Shaping a Minibinder Against a DUF1918 Domain

The starting design is a helical minibinder of 90 residues, modelled against strands and loops of a bacterial DUF1918 domain-containing protein.

Target sequence: MRVGTKVEVRSRFDGSWSGGFALESEERDEAGRIVGRRVRRLSDGMVLPAVFDVGDVRRAEDRKHTWWHGTG

Starting binder: SSKLNRRAVKRFIERGPLSRRFLRKAVDVLLKEAEKKSSENAKEARRLLKRARRYLRKGKDLKRAKRLLIRALSKDEAFIQIFISLHISQ

Backbone model:
């Protein structure tokens, strides 16, 4: 996942996923493993002042017409 | 440090389109979370949040309520995480 990828973020209060964000940066430990992510709100470009756990940020689901493609 | 966190939170709260309704809800949740902690920072955050709540309930001095909220969030990074989680859920 690269900077600028559209993402959803998970709320720790209700477990819901919310869109409208893009990946801003990835936080890494000394071993180079990703330990957190920062996101930018697309509506106004504001970087949220929190670091999200890796599992709380996911690539926004692309809308696909897979059921039409699945006839093959 | 708390000084650096305060600047980031201040920018977010001041620039974002945060409604009075959201701020009222957020302050109530933060008060409940702060009551679970016994640190001096948590005690001060509770005092600041109670004052912010008073302004938000009166329906005036939104700017002052925001300043109090920014100070409270700066007391503990956990409060910032809670606040942002609430924001993304609305």
């Amino acid at each position: 996942m690269r900077v600028g990828t559209k993402v959803e973020v998970r709320s720790r209060f209700d477990g819901s996923w919310s869109g409208g964000f893009a990946l801003e940066s990835e936080e890494r430990d000394e071993a180079g493993r990703i330990v957190g992510r920062r996101v930018r709100r697309l509506s106004d470009g504001m970087v949220l002042p929190a670091v999200f756990d890796v599992g709380d940020v996911r690539r926004a689901e692309d809308r696909k017409h897979t059921w039409w493609h699945g006839t093959g | 440090s708390s000084k650096l966190n305060r600047r980031a939170v201040k920018r977010f709260i001041e620039r974002g389109p945060l409604s009075r309704r959201f701020l009222r809800k957020a302050v109530d949740v933060l008060l409940k979370e702060a009551e679970k902690k016994s640190s001096e920072n948590a005690k001060e955050a509770r005092r600041l949040l109670k004052r912010a709540r008073r302004y938000l309930r009166k329906g005036k001095d939104l700017k002052r309520a925001k300043r109090l909220l920014i100070r409270a969030l700066s007391k503990d990074e956990a409060f910032i995480q809670i606040f942002i989680s609430l924001h993304i859920s609305q």

Helix 5 makes most of the contacts. Its I88 rests on target V9, S11, F21 and F52, I84 lies against target P49 and A50, and neighbouring residues add hydrogen bonds. From helix 1, F12 and R15 reach the target's M46, L48 and P49, while V29 in helix 2 meets target F13.

All structures here are computed, and the effect of each edit is inferred from prediction, not measured. Each round edits the best design so far, called the reference, and is compared with it. Edited positions are the binder's, and the residues they touch are the target's.

1. Is A78→L, at a helix 5 position with no steady target contact, expected to raise or lower affinity? It is expected to raise it, and this design becomes the reference. L78 only grazes F13, but the binder resettles: its S1 hydrogen-bonds to D53, its L4 meets V51, and its N5 hydrogen-bonds to the V51 backbone. Some contacts with M46, L48 and P49 go. The gain may owe more to this new seating than to leucine's own light touch.

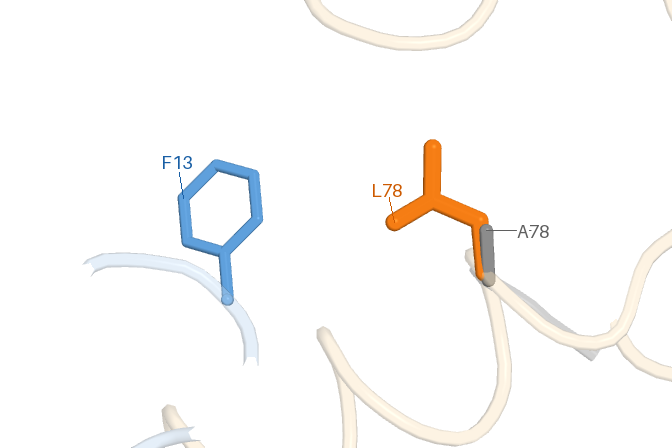
A78→L beside target F13, with the old binder laid onto the new pose, the old side chain gray, the new one orange and target residues blue. The close-ups each come from a single predicted structure, whose polar contacts are dashed; the description keeps to bonds found in a majority of the models.

2. True or false: L78→Q, replacing the leucine that grazes F13, weakens predicted binding. True. Q78 has no steady contact, and the binder slips back toward its starting arrangement, losing the contacts made by its S1, L4 and N5. Since neither alanine nor glutamine holds the newer pose, a sizeable nonpolar side chain probably helps here.

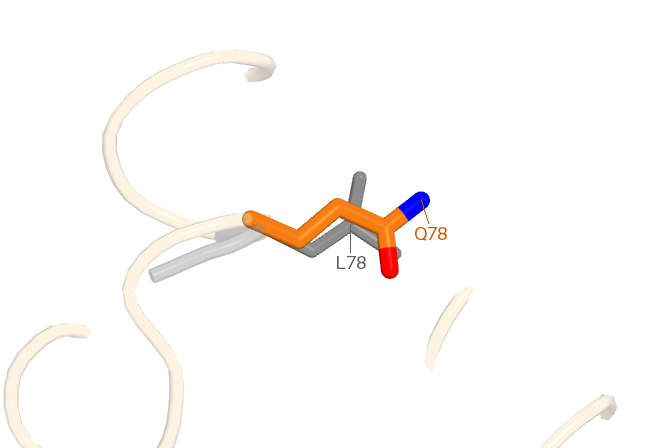
L78→Q, with the old binder laid onto the new pose and no target residue near enough to draw.

3. May I ask whether S1→L, removing the serine that hydrogen-bonds to D53, loosens the modelled hold? Yes, greatly. The complex has no reliable pose, so new contacts cannot be read. A greasy side chain may be ill suited to a chain end beside an aspartate.

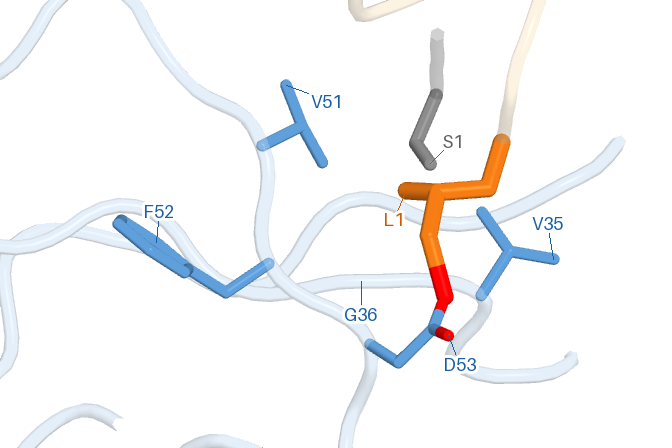
S1→L with target V35, G36, V51, F52 and D53.

4. The glutamate at position 33 in helix 2 lies against F13. Should we expect E33→R to enhance or reduce affinity? The prediction is a reduction. R33 makes no steady contact, and the pose shifts, again costing the contacts of binder S1, L4 and N5. Glutamate's fit against the ring may help keep the binder seated.

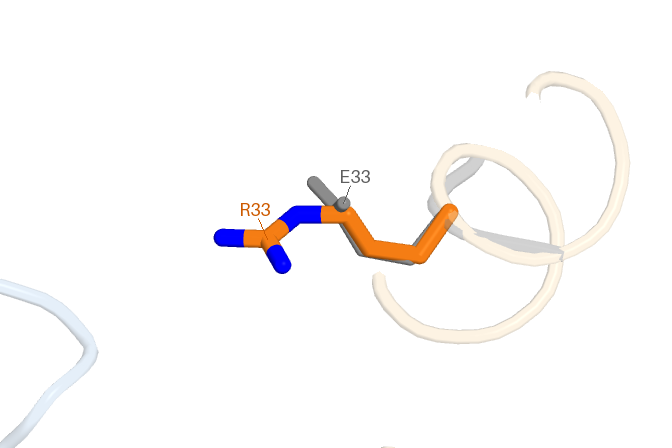
E33→R, with the old binder laid onto the new pose and no target residue close enough to show.

5. True or false: E33→D/I88→V, shortening both the glutamate on F13 and the isoleucine on V9, S11, F21 and F52, gives a weaker predicted binder. True, far weaker, and no convincing pose emerges. Each side chain loses a carbon and may fall short of its partners, but their effects cannot be separated.

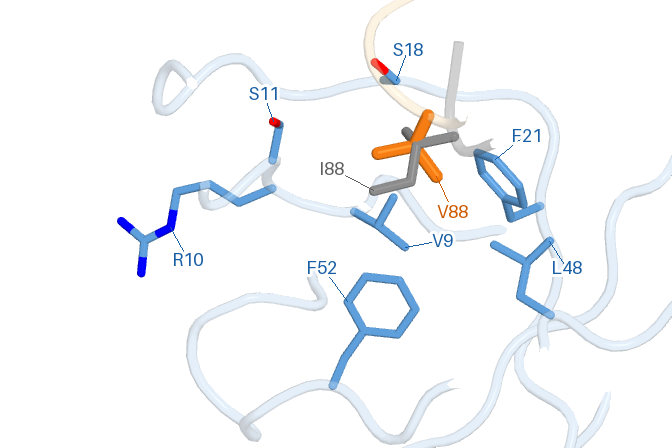
I88→V with target V9, R10, S11, S18, F21, L48 and F52.

6. If you don't mind the question, does A8→G, at a helix 1 alanine that just brushes P49, reduce the predicted grip? Yes, sharply, leaving the pose uncertain. So light a contact hardly explains it. Glycine may also destabilize the helix that presents binder L4 and N5.

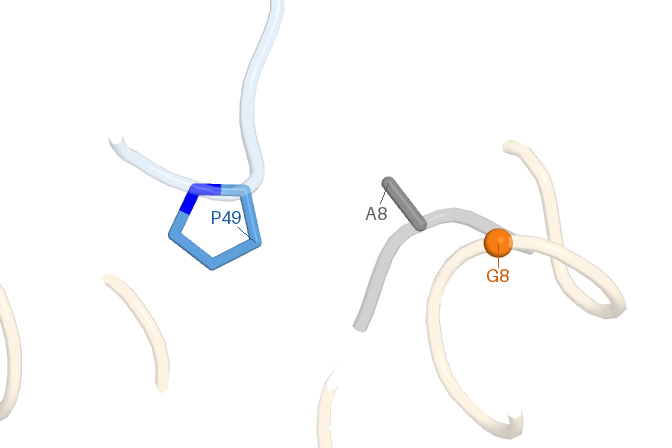
A8→G near target P49, with the variant laid onto the earlier design's pose.

7. Is N5→S, at the asparagine that hydrogen-bonds to the V51 backbone, expected to help or hurt affinity? It is expected to hurt badly, and the binder finds no dependable placement. Serine can also form hydrogen bonds, but it may lack the reach or shape that suits asparagine to this spot.

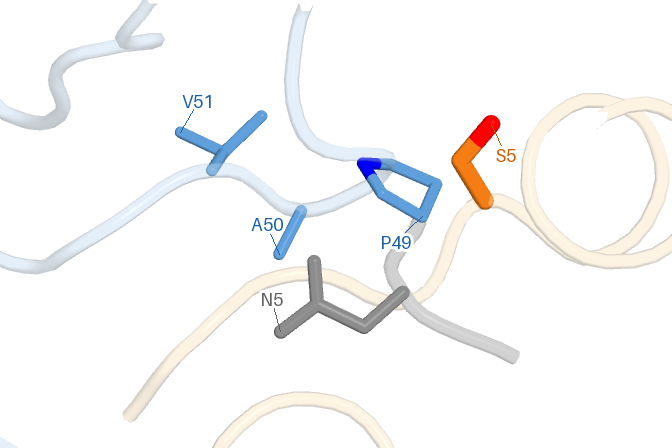
N5→S with target P49, A50 and V51.

8. True or false: F12→Y, at the helix 1 ring lying on M46 and P49, makes the modelled binding weaker. False. It becomes much stronger, and this is the new reference. Y12 touches the same two residues, so the contacts do not explain the gain; perhaps the hydroxyl suits a partly exposed position. The bond from binder S1 to D53 disappears, suggesting that its loss alone does not account for round 3.

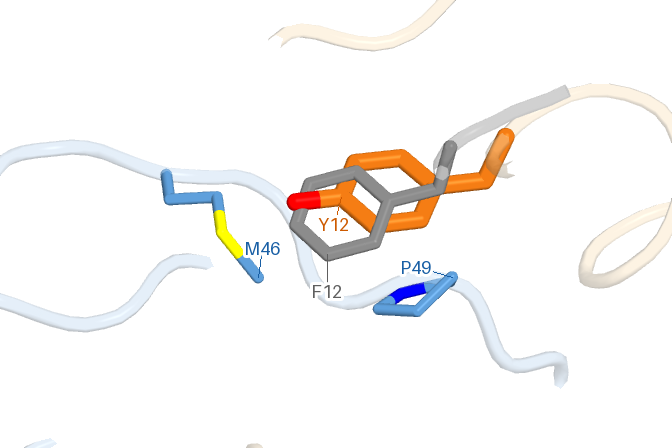
F12→Y with target M46 and P49.

9. Might I ask whether L4→E/I88→M, changing the leucine on V51 and the isoleucine on V9, S11, F21 and F52, lessens the predicted hold? Yes, severely, with no trustworthy pose. A charge beside valine could be costly, as could a flexible chain in place of a branched one. This pair cannot tell us which matters more.

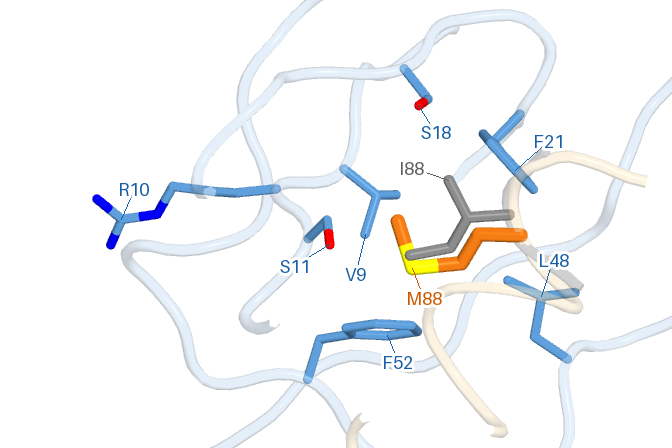
I88→M with target V9, R10, S11, S18, F21, L48 and F52.

10. Binder L4 rests on V51, and Q81 in helix 5 now rests on R12. Is L4→N/Q81→A expected to strengthen or weaken binding? It is expected to weaken it greatly, and the pose is unresolved. One edit makes a nonpolar contact polar and the other trims away most of a side chain, so either could be responsible.

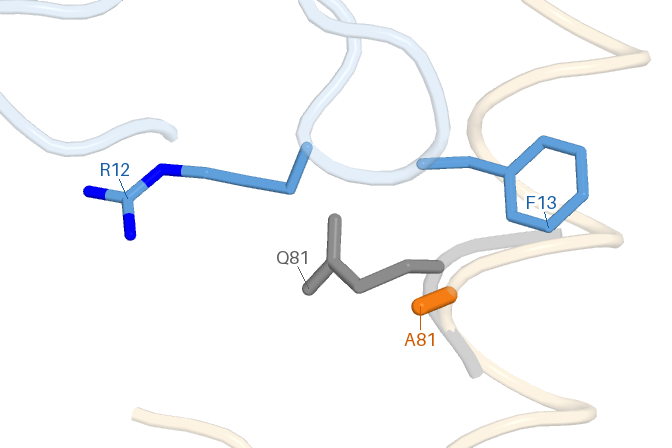
Q81→A with target R12 and F13.

11. True or false: A8→E/I84→V, at the alanine brushing P49 and A50 and the isoleucine on A50 and F52, lowers predicted affinity. True, by a wide margin, and no clear pose remains. Glutamate may crowd a tight nonpolar spot while valine leaves a gap, though neither is tested alone.

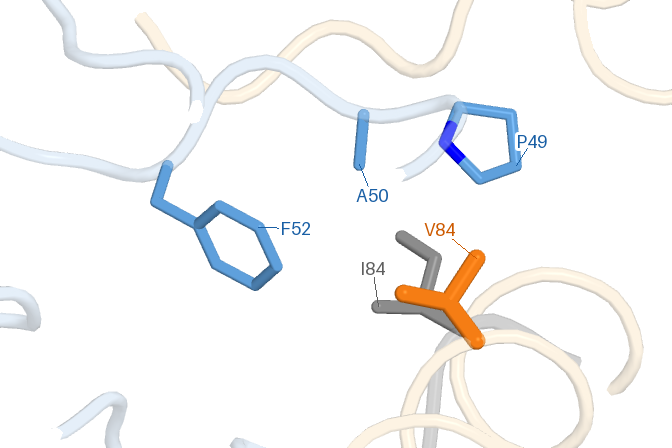
I84→V with target P49, A50 and F52.

12. Forgive my asking, but does L4→I, swapping the leucine on V51 for its isomer, loosen the computed hold? Yes, a great deal. Yet I4 keeps V51 and adds V35, and binder S85 gains a hydrogen bond to S11. These contacts do not explain the loss. Isoleucine branches closer to the backbone, which may suit this helix less well.

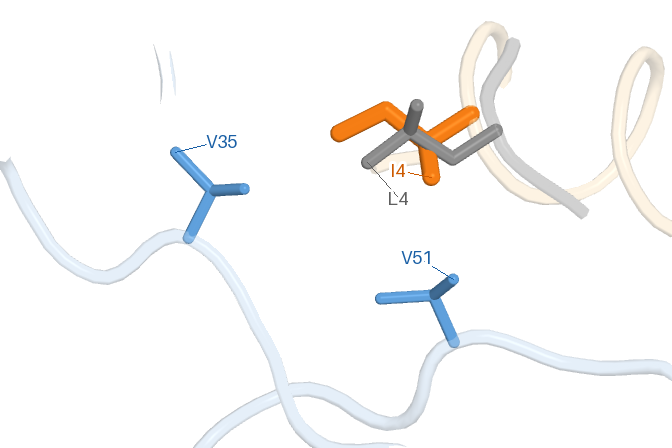
L4→I with target V35 and V51.

13. Is L4→R, at that same leucine on V51, expected to enhance or reduce affinity? It is expected to reduce it, though less than isoleucine does. R4 still lies against V51 and forms a salt bridge with E27. Its long stem may partly stand in for leucine, with the charge pair apparently not making up the difference.

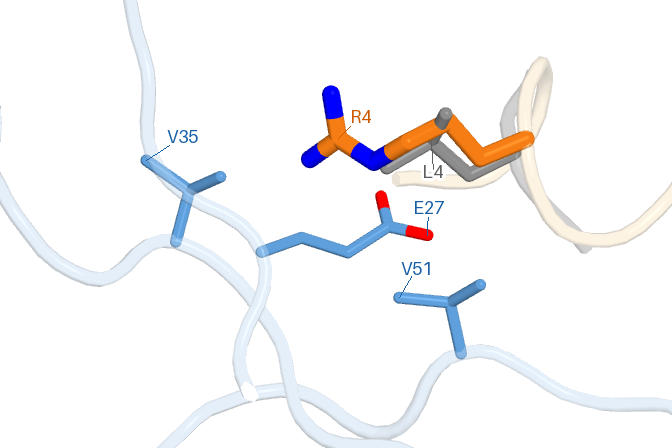
L4→R with target E27, V35 and V51.

14. True or false: I84→M, replacing the isoleucine on A50 and F52, leaves a weaker binder in the prediction. True, much weaker, with no credible pose. Methionine is nonpolar too, so this site probably depends on isoleucine's shape. That would also fit round 11.

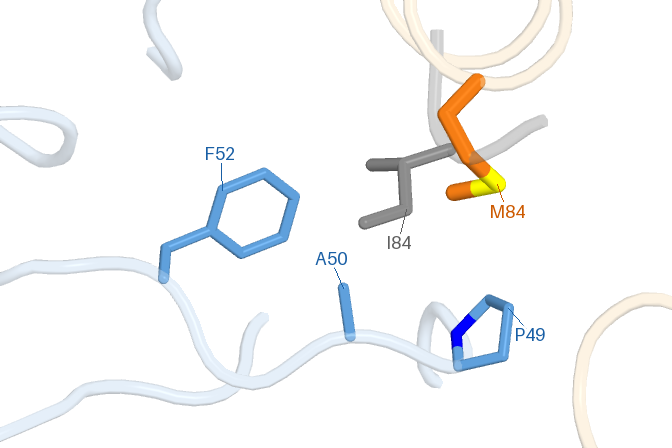
I84→M with target P49, A50 and F52.

15. May I ask whether E33→V, replacing the glutamate against F13, reduces the predicted hold? Yes, it does. V33 has no steady contact with the target. Valine may be too short, and since the longer arginine also loses F13, glutamate's particular length and charge seem to suit the position.

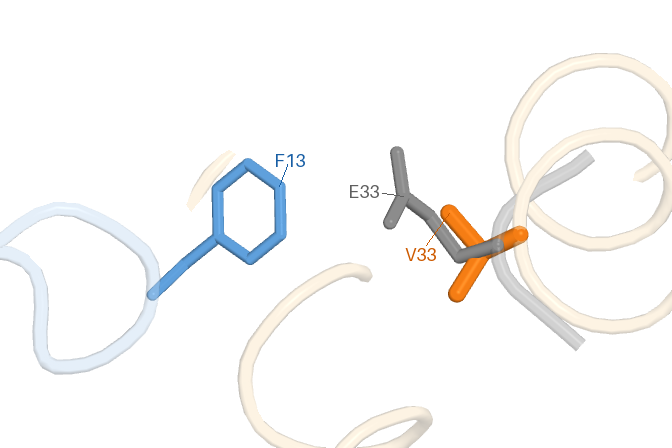
E33→V with target F13.

16. Binder N5 hydrogen-bonds to the V51 backbone, and Q81 lies on R12. Is N5→T/Q81→M expected to raise or lower affinity? It is expected to lower it steeply. T5 keeps the bond and adds contact with A50, while M81 stays on R12. The contacts offer no explanation, and neither edit can be singled out.

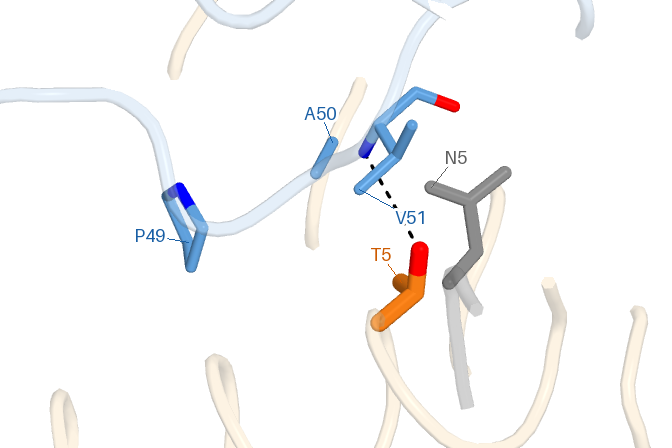
N5→T with target P49, A50 and V51.

17. True or false: Y12→M/I88→S, changing the ring on M46 and P49 and the isoleucine on V9, S11, F21 and F52, weakens modelled binding. True, drastically, and the binder's placement becomes uncertain. Losing the ring may matter, and small, polar serine probably covers the nonpolar patch poorly, but the two effects are entangled.

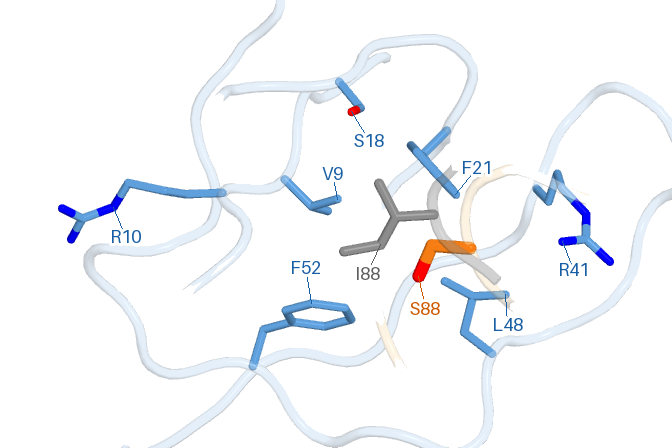
I88→S with target V9, R10, S18, F21, R41, L48 and F52.

18. Binder H87 lies on M46 and P49 with a backbone hydrogen bond to R41, while S89 now has no steady contact. If I may ask, does H87→L/S89→K reduce the predicted hold? No, it becomes firmer, and both edits enter the reference. L87 keeps P49 and the R41 bond but leaves M46. K89 forms a salt bridge with D14 and a hydrogen bond to S16. Binder N5 and A8 also settle against A50 and P49, and S85 bonds to S11. Lysine's reach to an acidic loop residue is a plausible benefit, though the credit belongs to the pair.

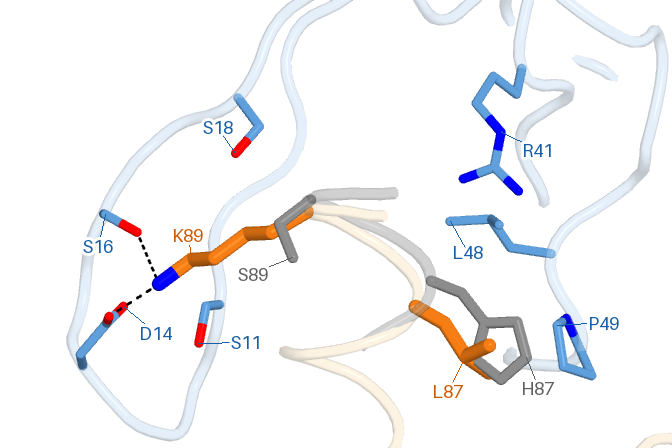
H87→L/S89→K with target S11, D14, S16, S18, R41, L48 and P49.

The best design overall is that of round 18, carrying F12→Y/A78→L/H87→L/S89→K. It is predicted to bind far better than the start, and its modelled interface is confident.

Final binder: SSKLNRRAVKRYIERGPLSRRFLRKAVDVLLKEAEKKSSENAKEARRLLKRARRYLRKGKDLKRAKRLLIRALSKDELFIQIFISLLIKQ

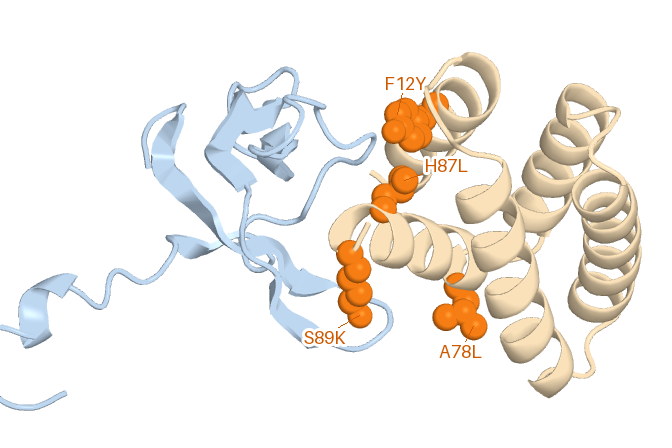
The whole final complex, with the target pale blue, the binder pale orange and the side chains that differ from the start as orange spheres.

So what does this target want? The predictions favor closely fitted nonpolar side chains on helix 5: I84 on target A50 and F52, and I88 on target V9, S11, F21 and F52. Every design altering either fares far worse, although I88 is never changed alone. Target F13 is best served by binder L78 and E33, joined by I82 and S85.

Along the target's loop from M46 to V51, the predictions favor leucine at binder position 4, asparagine at 5 for the backbone bond, alanine at 8 and tyrosine at 12. Toward the binder's far end, they favor L87 on target P49 together with K89 reaching target D14 and S16. Binder Q81 on target R12, S85 bonded to target S11 and Q90 bonded to target R41 complete the interface.

They disfavor leucine at position 1, glycine at 8, glutamine at 78, and arginine or valine at 33. They also warn against seemingly mild swaps at 4, 5 and 84, where similar chemistry does not make up for a different shape.